The surface this binder covers is made mostly of loops, with a few strand residues and a little helix alongside. It offers tryptophans and aliphatic side chains to pack against, serines and asparagines for hydrogen bonding, and positively charged lysines. It belongs to a DUF4384 domain-containing protein from Bacteroidales, and the binder is a helical minibinder of 77 residues.

The target, possibly one domain of the full protein: MSFTTVNADDDVKVVISTSKSTNYVLYPAITGVFLKLDTRDGTIQAIVPSNPKKNRVLNAEPLALDKKPGRFEMYPTDSSWVWVLFDSETGNLWNVNWNAKSIVLSKIPVTEAAY

The starting binder: MSLREELREYQGESEAAEVFRKVEKNERLRNEFERLLKKYGMSVEEFKRVFDKAMDGLEPENLPNELMEFGLRVYYA

Predicted structure:
């Protein structure tokens, strides 16, 4: 755990930054539906607590051989059915269409910086 | 034609058809769906087309987030 404080005058700002690696993270997608991410390998399930027969594996194929807790993260977009999956080791990104039956992950192309 | 009667016209196995069967049987859902359709100027026919397209993983044109959320919430309920 790390945090930063600024103490210059009467205005004190406390910035708390936690570095915590867990195997799984549960994201609220919409009311009644969660996305369960395995942060080690990028596999994802949709979880419907009130109707478990609708639980669904969205991505079962590991995206990483070097499985580290906290490697994969997900972020919401303005579209409630689309999230972004981020591999913090490679910088790779995917659109996650968690509602879709057949095309759930699609890799987001990135522009490589020239050196 | 009432919303209830209109929803009965969309039969089949599509994801939108499953939503319509649930909405048709529930007055609160019908009221909410009608309100959303009016808000965004979308017909039941257009909603079916764009919702089913989204559920197939294709990019639907002009699908308001509120309507997609409604459809998903009902579908997964």
């Amino acid at each position: 755990m790390s945090f930063t404080t600024v103490n210059a005058d009467d205005d004190v700002k406390v910035v708390i930054s936690t570095s915590k690696s867990t195997n799984y993270v549960l994201y609220p997608a919409i009311t009644g539906v969660f996305l369960k991410l395995d942060t080690r390998d990028g596999t994802i399930q949709a979880i419907v607590p009130s109707n478990p027969k609708k639980n669904r594996v969205l991505n079962a194929e590991p995206l990483a051989l070097d499985k580290k807790p906290g490697r994969f993260e997900m972020y919401p977009t303005d579209s409630s059915w689309v999230w972004v999956l981020f591999d913090s080791e490679t910088g790779n990104l995917w659109n996650v269409n968690w509602n879709a039956k057949s095309i759930v992950l699609s890799k987001i192309p990135v522009t490589e910086a020239a050196y | 034609m009432s919303l209830r009667e209109e929803l009965r016209e969309y039969q089949g196995e599509s994801e939108a058809a499953e939503v319509f069967r649930k909405v048709e049987k529930n007055e609160r859902l019908r009221n909410e769906f009608e309100r959303l359709l009016k808000k965004y100027g979308m017909s039941v026919e257009e909603f079916k087309r764009v919702f089913d397209k989204a559920m197939d993983g294709l990019e639907p044109e002009n699908l308001p987030n509120e309507l997609m959320e409604f459809g998903l919430r009902v579908y997964y309920a």

All structures and outcomes here are predictions from a structural model, and none has been measured.

At the start, the binder's helix 5 lays N65, M68, E69, L72 and Y76 across a target patch that includes I30, V33, S80, W81 and W98. The binder's backbone at the end of helix 4 hydrogen-bonds to target N99, K101 and S102, while E15 and E18 on helix 2 form salt bridges with target K101 and K54, respectively. Each step edits the best design so far, which I call the baseline.

The first step combines V50L and A77H, and predicted affinity is higher than for the starting design. At the binder's C-terminus, A77 offers a backbone hydrogen bond to target N51; histidine instead rests on target G32 and hydrogen-bonds to S50 and the backbone of T31. Binder position 50, in helix 4, makes no lasting target contact with either side chain, though the binder's loop residue P60 now settles against target W81. Leucine might adjust the binder's own packing, but this step cannot divide the credit. Both edits enter the baseline.

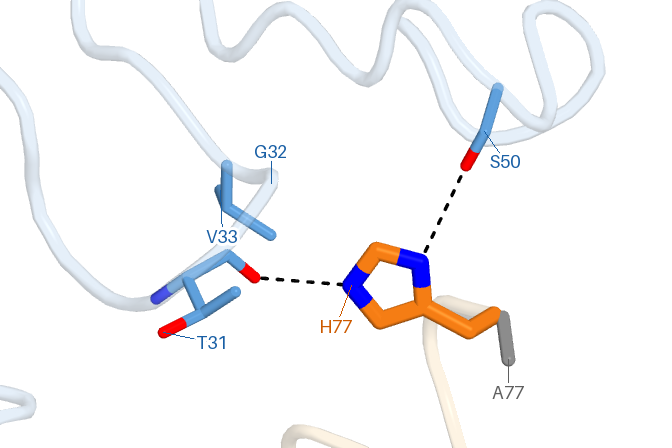
A77H, with the old side chain in gray, the new one in orange, and target T31, G32, V33 and S50 in blue. Each close-up shows one of several predicted models, with close polar atoms joined by dashes; the description keeps to bonds found in a majority of the models.

For binding to the target, N65K is predicted to be detrimental. On binder helix 5, N65 hydrogen-bonds to the side chain and backbone of target S80. Lysine reaches instead to the backbone of target D78 and lies against W81, while binder P60 leaves that tryptophan and binder E69 leaves target I30. A long, positive side chain may fit poorly here, although the lost contacts need not be the cause. N65 stays.

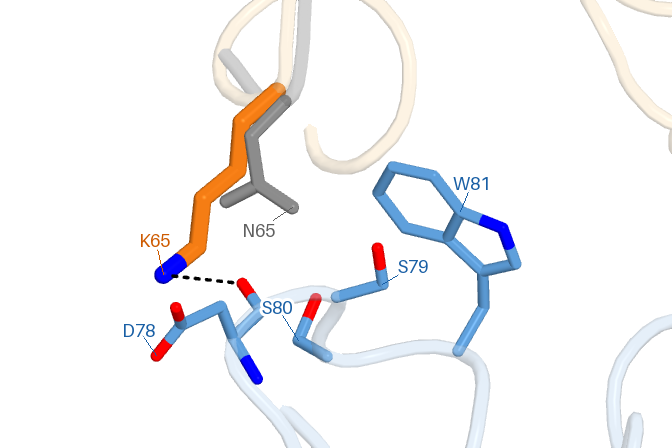
N65K beside target D78, S79, S80 and W81.

Modelled binding by the E69S variant trails that of the baseline. Serine at this helix 5 position still hydrogen-bonds to target S80, but lacks the glutamate's packing against I30 and S80. I infer that the length of E69 matters as well as its polar tip. A new contact between binder L72 and target W81 does not make up the difference, and the edit is dropped.

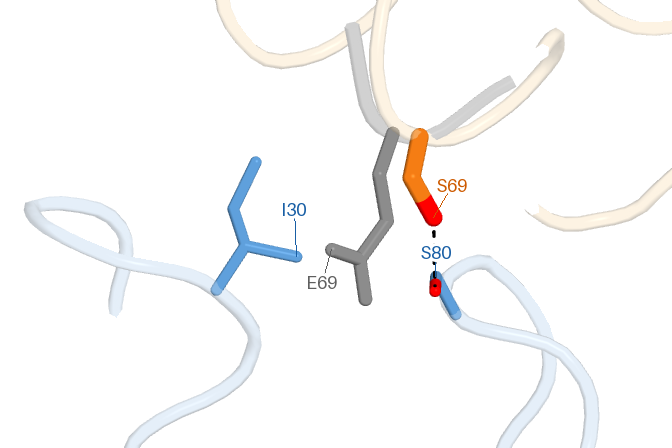
E69S with target I30 and S80.

Next come E18I and D56F, and honestly, the mutant looks like a large step backward in the model. In the baseline, binder E18 pairs with target K54, while binder D56, at the end of helix 4, only grazes target A100, S102 and I103. The variant cannot be placed reliably, so there are no new contacts to read. Removing acids near a lysine-bearing surface is a plausible cost, but neither edit is isolated, and neither is kept.

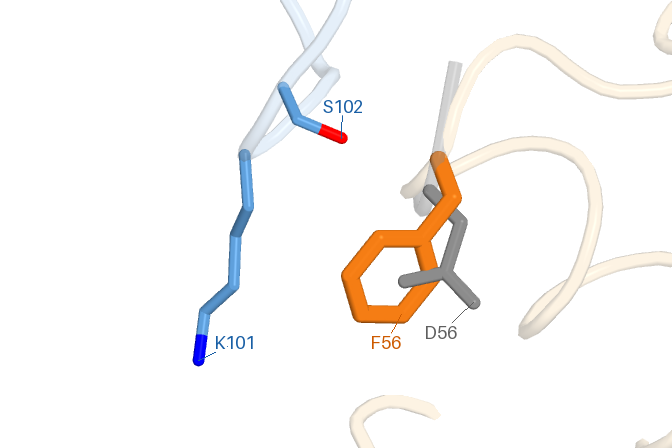
D56F, laid onto the earlier design's pose, with target K101 and S102.

With E15K and R73S, computed affinity is far lower than the baseline's. Binder E15 lies along target K101 and forms a salt bridge with it, whereas R73 on helix 5 just brushes target I30. Again the model settles on no trustworthy arrangement. I suspect the charge reversal, which would set lysine against lysine, though losing the arginine may contribute. The baseline stands.

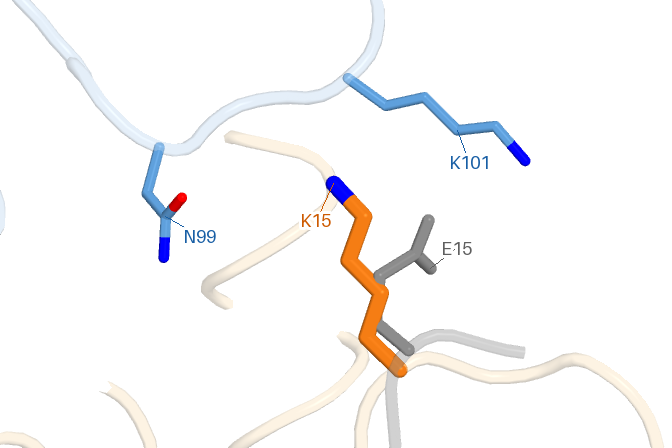
E15K near target N99 and K101.

The pairing of L58E and Y76F is predicted to benefit binding. Binder position 58 is in a loop and has no persistent target contact before or after. On helix 5, phenylalanine keeps the tyrosine's packing against target V33, K54 and W98 and its backbone hydrogen bond to N51, and adds packing against target V48 and R56. A ring without the hydroxyl probably sits more comfortably among these nonpolar groups and the aliphatic stems of the basic residues, though an indirect contribution from E58 remains possible. Both edits are carried forward.

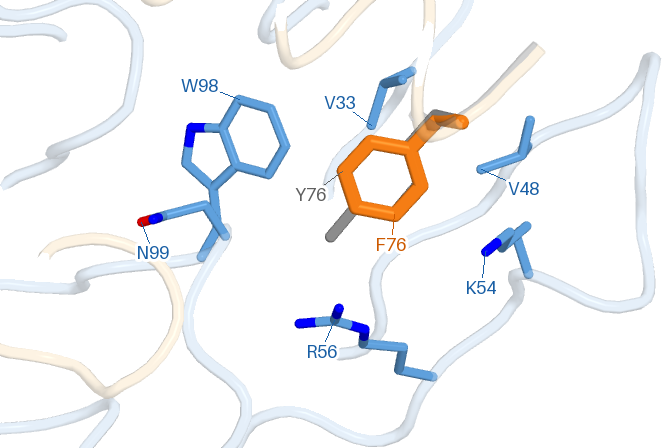
Y76F among target V33, V48, K54, R56, W98 and N99.

Predicted binding by the N65A variant resembles that of the baseline. Alanine gives up the hydrogen bonds to target S80 and touches W81 instead. Binder P60 loses target W81, and binder E69 loses its packing on target I30 and S80. The asparagine's hydrogen bonds thus seem dispensable, which suggests that lysine's trouble is its size or charge. With nothing gained, N65 remains.

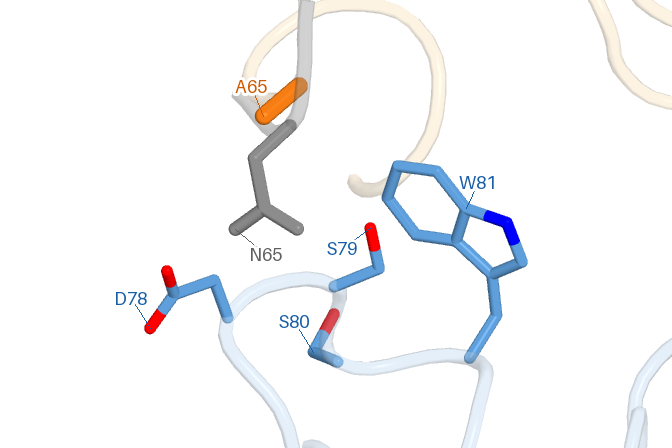
N65A alongside target D78, S79, S80 and W81.

The mutant carrying G57Y and H77Q looks, in the model, like a step backward. In the binder's loop after helix 4, G57 hardly meets the target, while tyrosine packs against target N97, A100 and I103. Glutamine at the terminus trades the histidine's contact with target G32 for a backbone hydrogen bond to N51. Elsewhere, binder L72 gains target W81, but binder N65 and E69 let go of target S80 and I30, respectively. The added bulk may shift helix 5, though the edits are not separated here. Both are discarded.

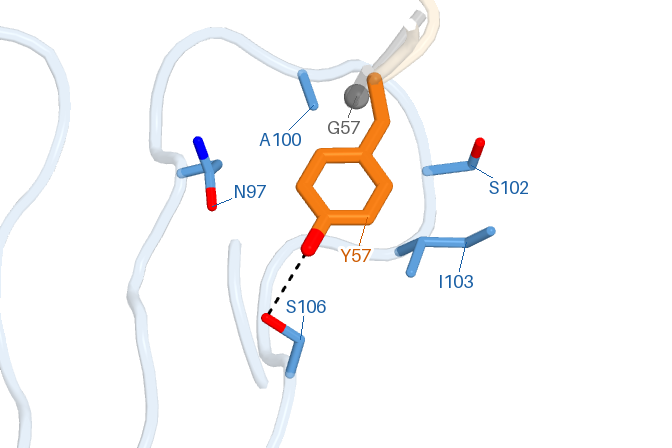
G57Y with target N97, A100, S102, I103 and S106.

For M68K with E69N, expected affinity falls far below the baseline's. These neighbours sit in the middle of binder helix 5, where M68 covers target W81 and N99, and E69 engages target I30 and S80. The variant has no dependable docked position. Putting a charge where methionine meets a tryptophan could hurt, as could shortening residue 69, in keeping with E69S. Neither edit survives.

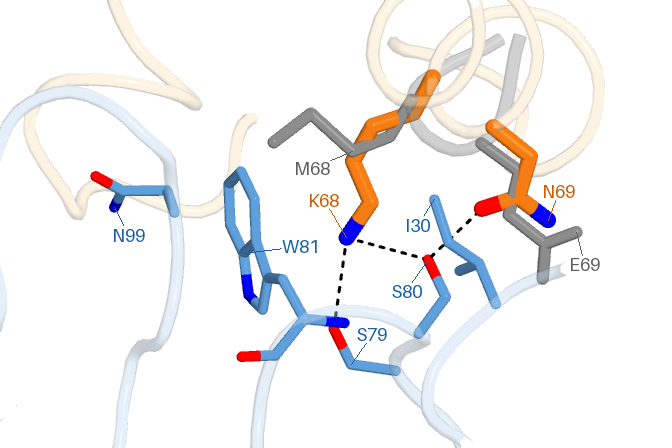
M68K and E69N with target I30, S79, S80, W81 and N99.

Together, G57L and H77L are predicted to be strongly detrimental to binding. Leucine in the binder's loop contacts target N97 and A100. The terminal leucine leaves target G32 and makes a backbone hydrogen bond to N51, and binder K22 ends up near the like charge of target K54. That repulsion could matter, or the loop may need glycine's small size and backbone freedom; this step alone cannot say which. The baseline is unchanged.

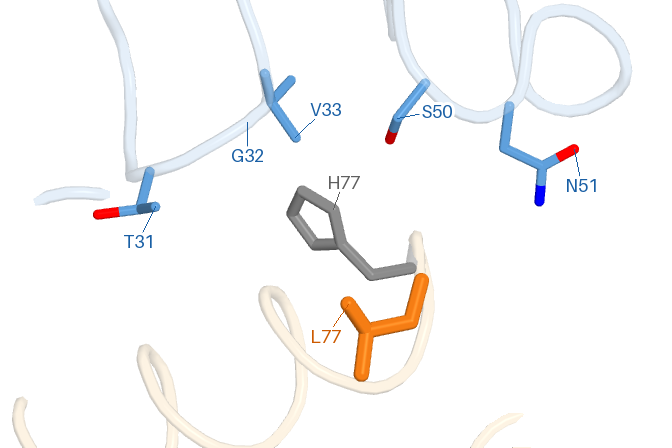
H77L near target T31, G32, V33, S50 and N51.

Computed binding by the variant with M55R and E69L trails the baseline by a wide margin. Binder M55, on helix 4, lies against target N99 and shares a backbone hydrogen bond with target K101, while binder E69 hydrogen-bonds to target S80. No reliable complex emerges. Arginine would bring positive charge near that lysine, and leucine's side chain cannot hydrogen-bond, so either could be responsible. Neither is kept.

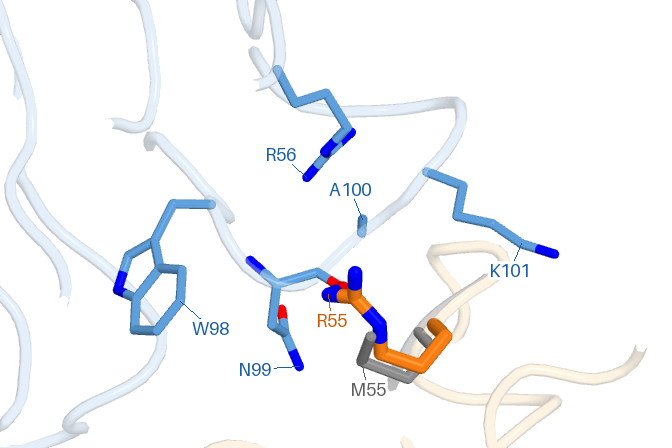
M55R with target R56, W98, N99, A100 and K101.

Honestly, the mutant with Y75A and H77N looks like a major setback for predicted binding. Binder Y75, on helix 5, packs against target K54 and hydrogen-bonds to it, and alanine scarcely reaches it. The same lysine also loses its salt bridge to binder E18 and its packing with binder F76, whose backbone releases target N51. The new terminal asparagine hydrogen-bonds to target S50 and the backbone of T31. My reading is that Y75 steadies the contacts around the lysine, although the alanine is not tested alone. Both edits are set aside.

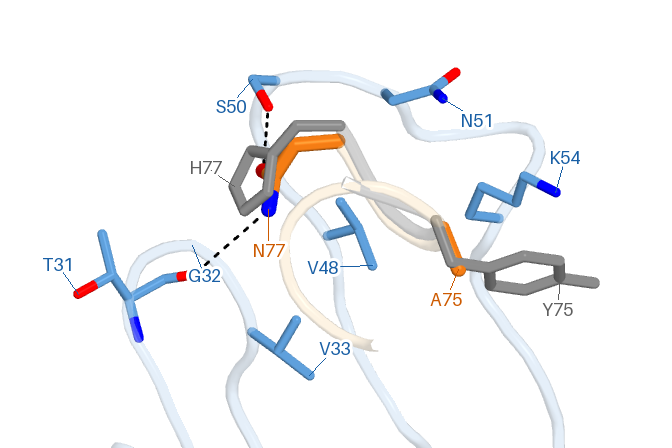
H77N and Y75A with target T31, G32, V33, V48, S50, N51 and K54.

With D56L and N65W, modelled affinity is far lower. In the current baseline, binder D56 forms a salt bridge with target K101; leucine offers only a backbone hydrogen bond to target S102. Tryptophan exchanges the asparagine's hydrogen bonds for packing across target S79, S80 and W81, while binder P60 and E69 stop resting on target W81 and S80, respectively. Lost charge pairing and crowding are both plausible causes. The baseline stands.

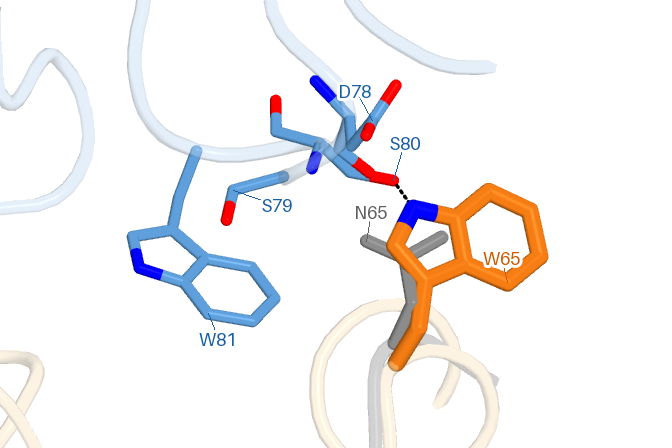
N65W beside target D78, S79, S80 and W81.

For binding, E69A with F76N is expected to be severely detrimental. Both shrink binder side chains on helix 5: E69 reaches target I30 and S80, and F76 nestles among target V33, V48 and W98. The variant's placement is too uncertain to interpret. Asparagine seems a poor substitute for a ring in nonpolar surroundings, but shortening residue 69 is already costly by itself. Both edits are dropped.

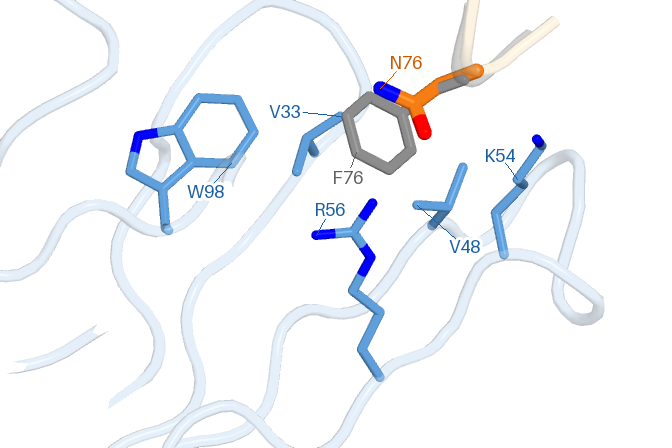
F76N, laid onto the earlier design's pose, with target V33, V48, K54, R56 and W98.

Predicted binding by the E9L variant is much like the baseline's. Binder position 9 lies on helix 1, and neither side chain holds a contact with the target, which probably explains why this acid can be spared. E9 stays.

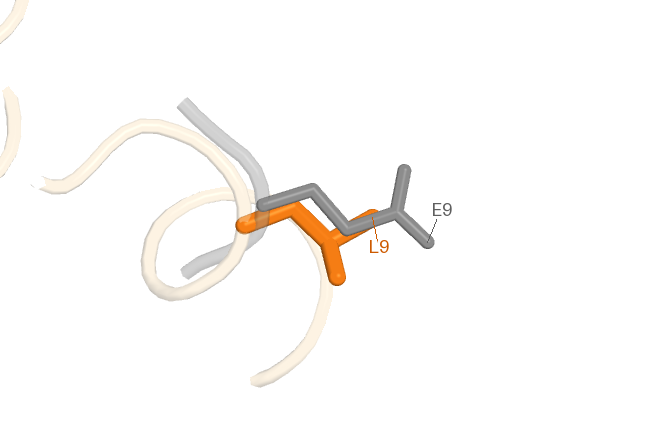
E9L, with no target residue close enough to be drawn.

On its own, H77L looks like a wash in the model. The terminus trades its contact with target G32 for a backbone hydrogen bond to target N51, while binder F76 loses its own bond to N51 and binder R73 meets target T31. Binder K22 again approaches target K54, this time without evident cost. That points to G57L as the damaging part of the earlier pair. The baseline keeps histidine.

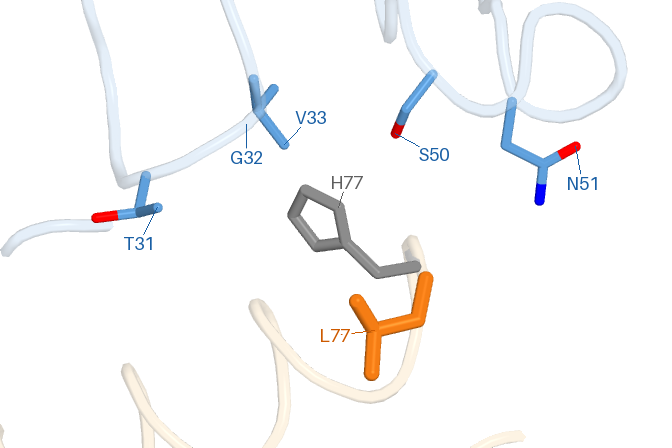
H77L with target T31, G32, V33, S50 and N51.

With H77A, predicted affinity is higher than the baseline's. Restoring the starting alanine gives up target G32 and recovers the backbone hydrogen bond to target N51. Leucine makes that bond too, so alanine's advantage may lie in being small enough to leave binder F76's bond intact. This also suggests that V50L drives the first step's gain, although the background has since changed. A77 enters the baseline.

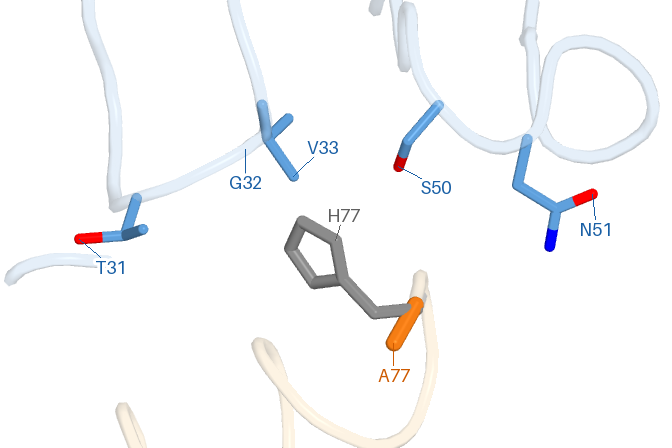
H77A with target T31, G32, V33, S50 and N51.

The combination of N65E and Y75L is computed to be strongly detrimental to binding. Glutamate preserves the hydrogen bonds to target S80 and adds contact with W81, which binder P60 leaves. Leucine replaces the tyrosine's packing against target K54 with a backbone hydrogen bond, and binder F76 loses its hold on target N51 and R56. As with Y75A, removing the ring seems to unsettle its neighbour, though a new acid near target D78 could also hurt. Neither edit is kept.

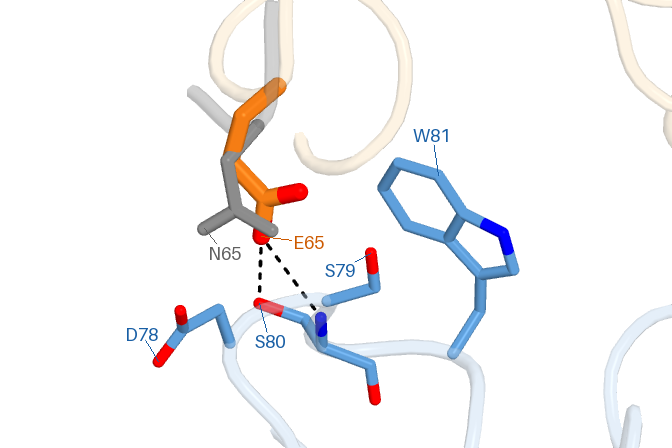
N65E beside target D78, S79, S80 and W81.

The best design overall is the baseline left by H77A. It differs from the start by V50L, L58E and Y76F, and is predicted to bind far better, with a confidently modelled interface.

The final binder: MSLREELREYQGESEAAEVFRKVEKNERLRNEFERLLKKYGMSVEEFKRLFDKAMDGEEPENLPNELMEFGLRVYFA

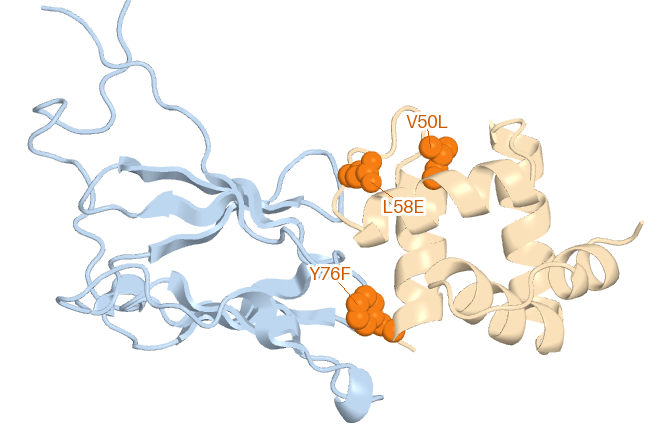
The whole final complex, with the target in pale blue, the binder in pale orange, and the side chains changed by V50L, L58E and Y76F as orange spheres.

The predictions favor a binder whose helix 5 carries the interface. That means phenylalanine at 76 against target V33, V48 and W98, tyrosine at 75 beside target K54, nonpolar M68 and L72 over the target's tryptophans, and a full-length glutamate at 69 reaching target I30. They favor acids at binder positions 15, 18 and 56, facing target K101 and K54, and an undisturbed end of helix 4, where A54 and M55 make backbone hydrogen bonds. Many of these preferences rest on paired edits, and any benefit from binder L50 or E58 is presumably indirect. Smaller residues suit the edges: glycine at 57, asparagine or alanine at 65, and alanine at 77. The predictions argue against placing positive charge opposite the target's lysines, trimming the central side chains of helix 5, and adding bulk at 57 or 65, even where it makes new contacts.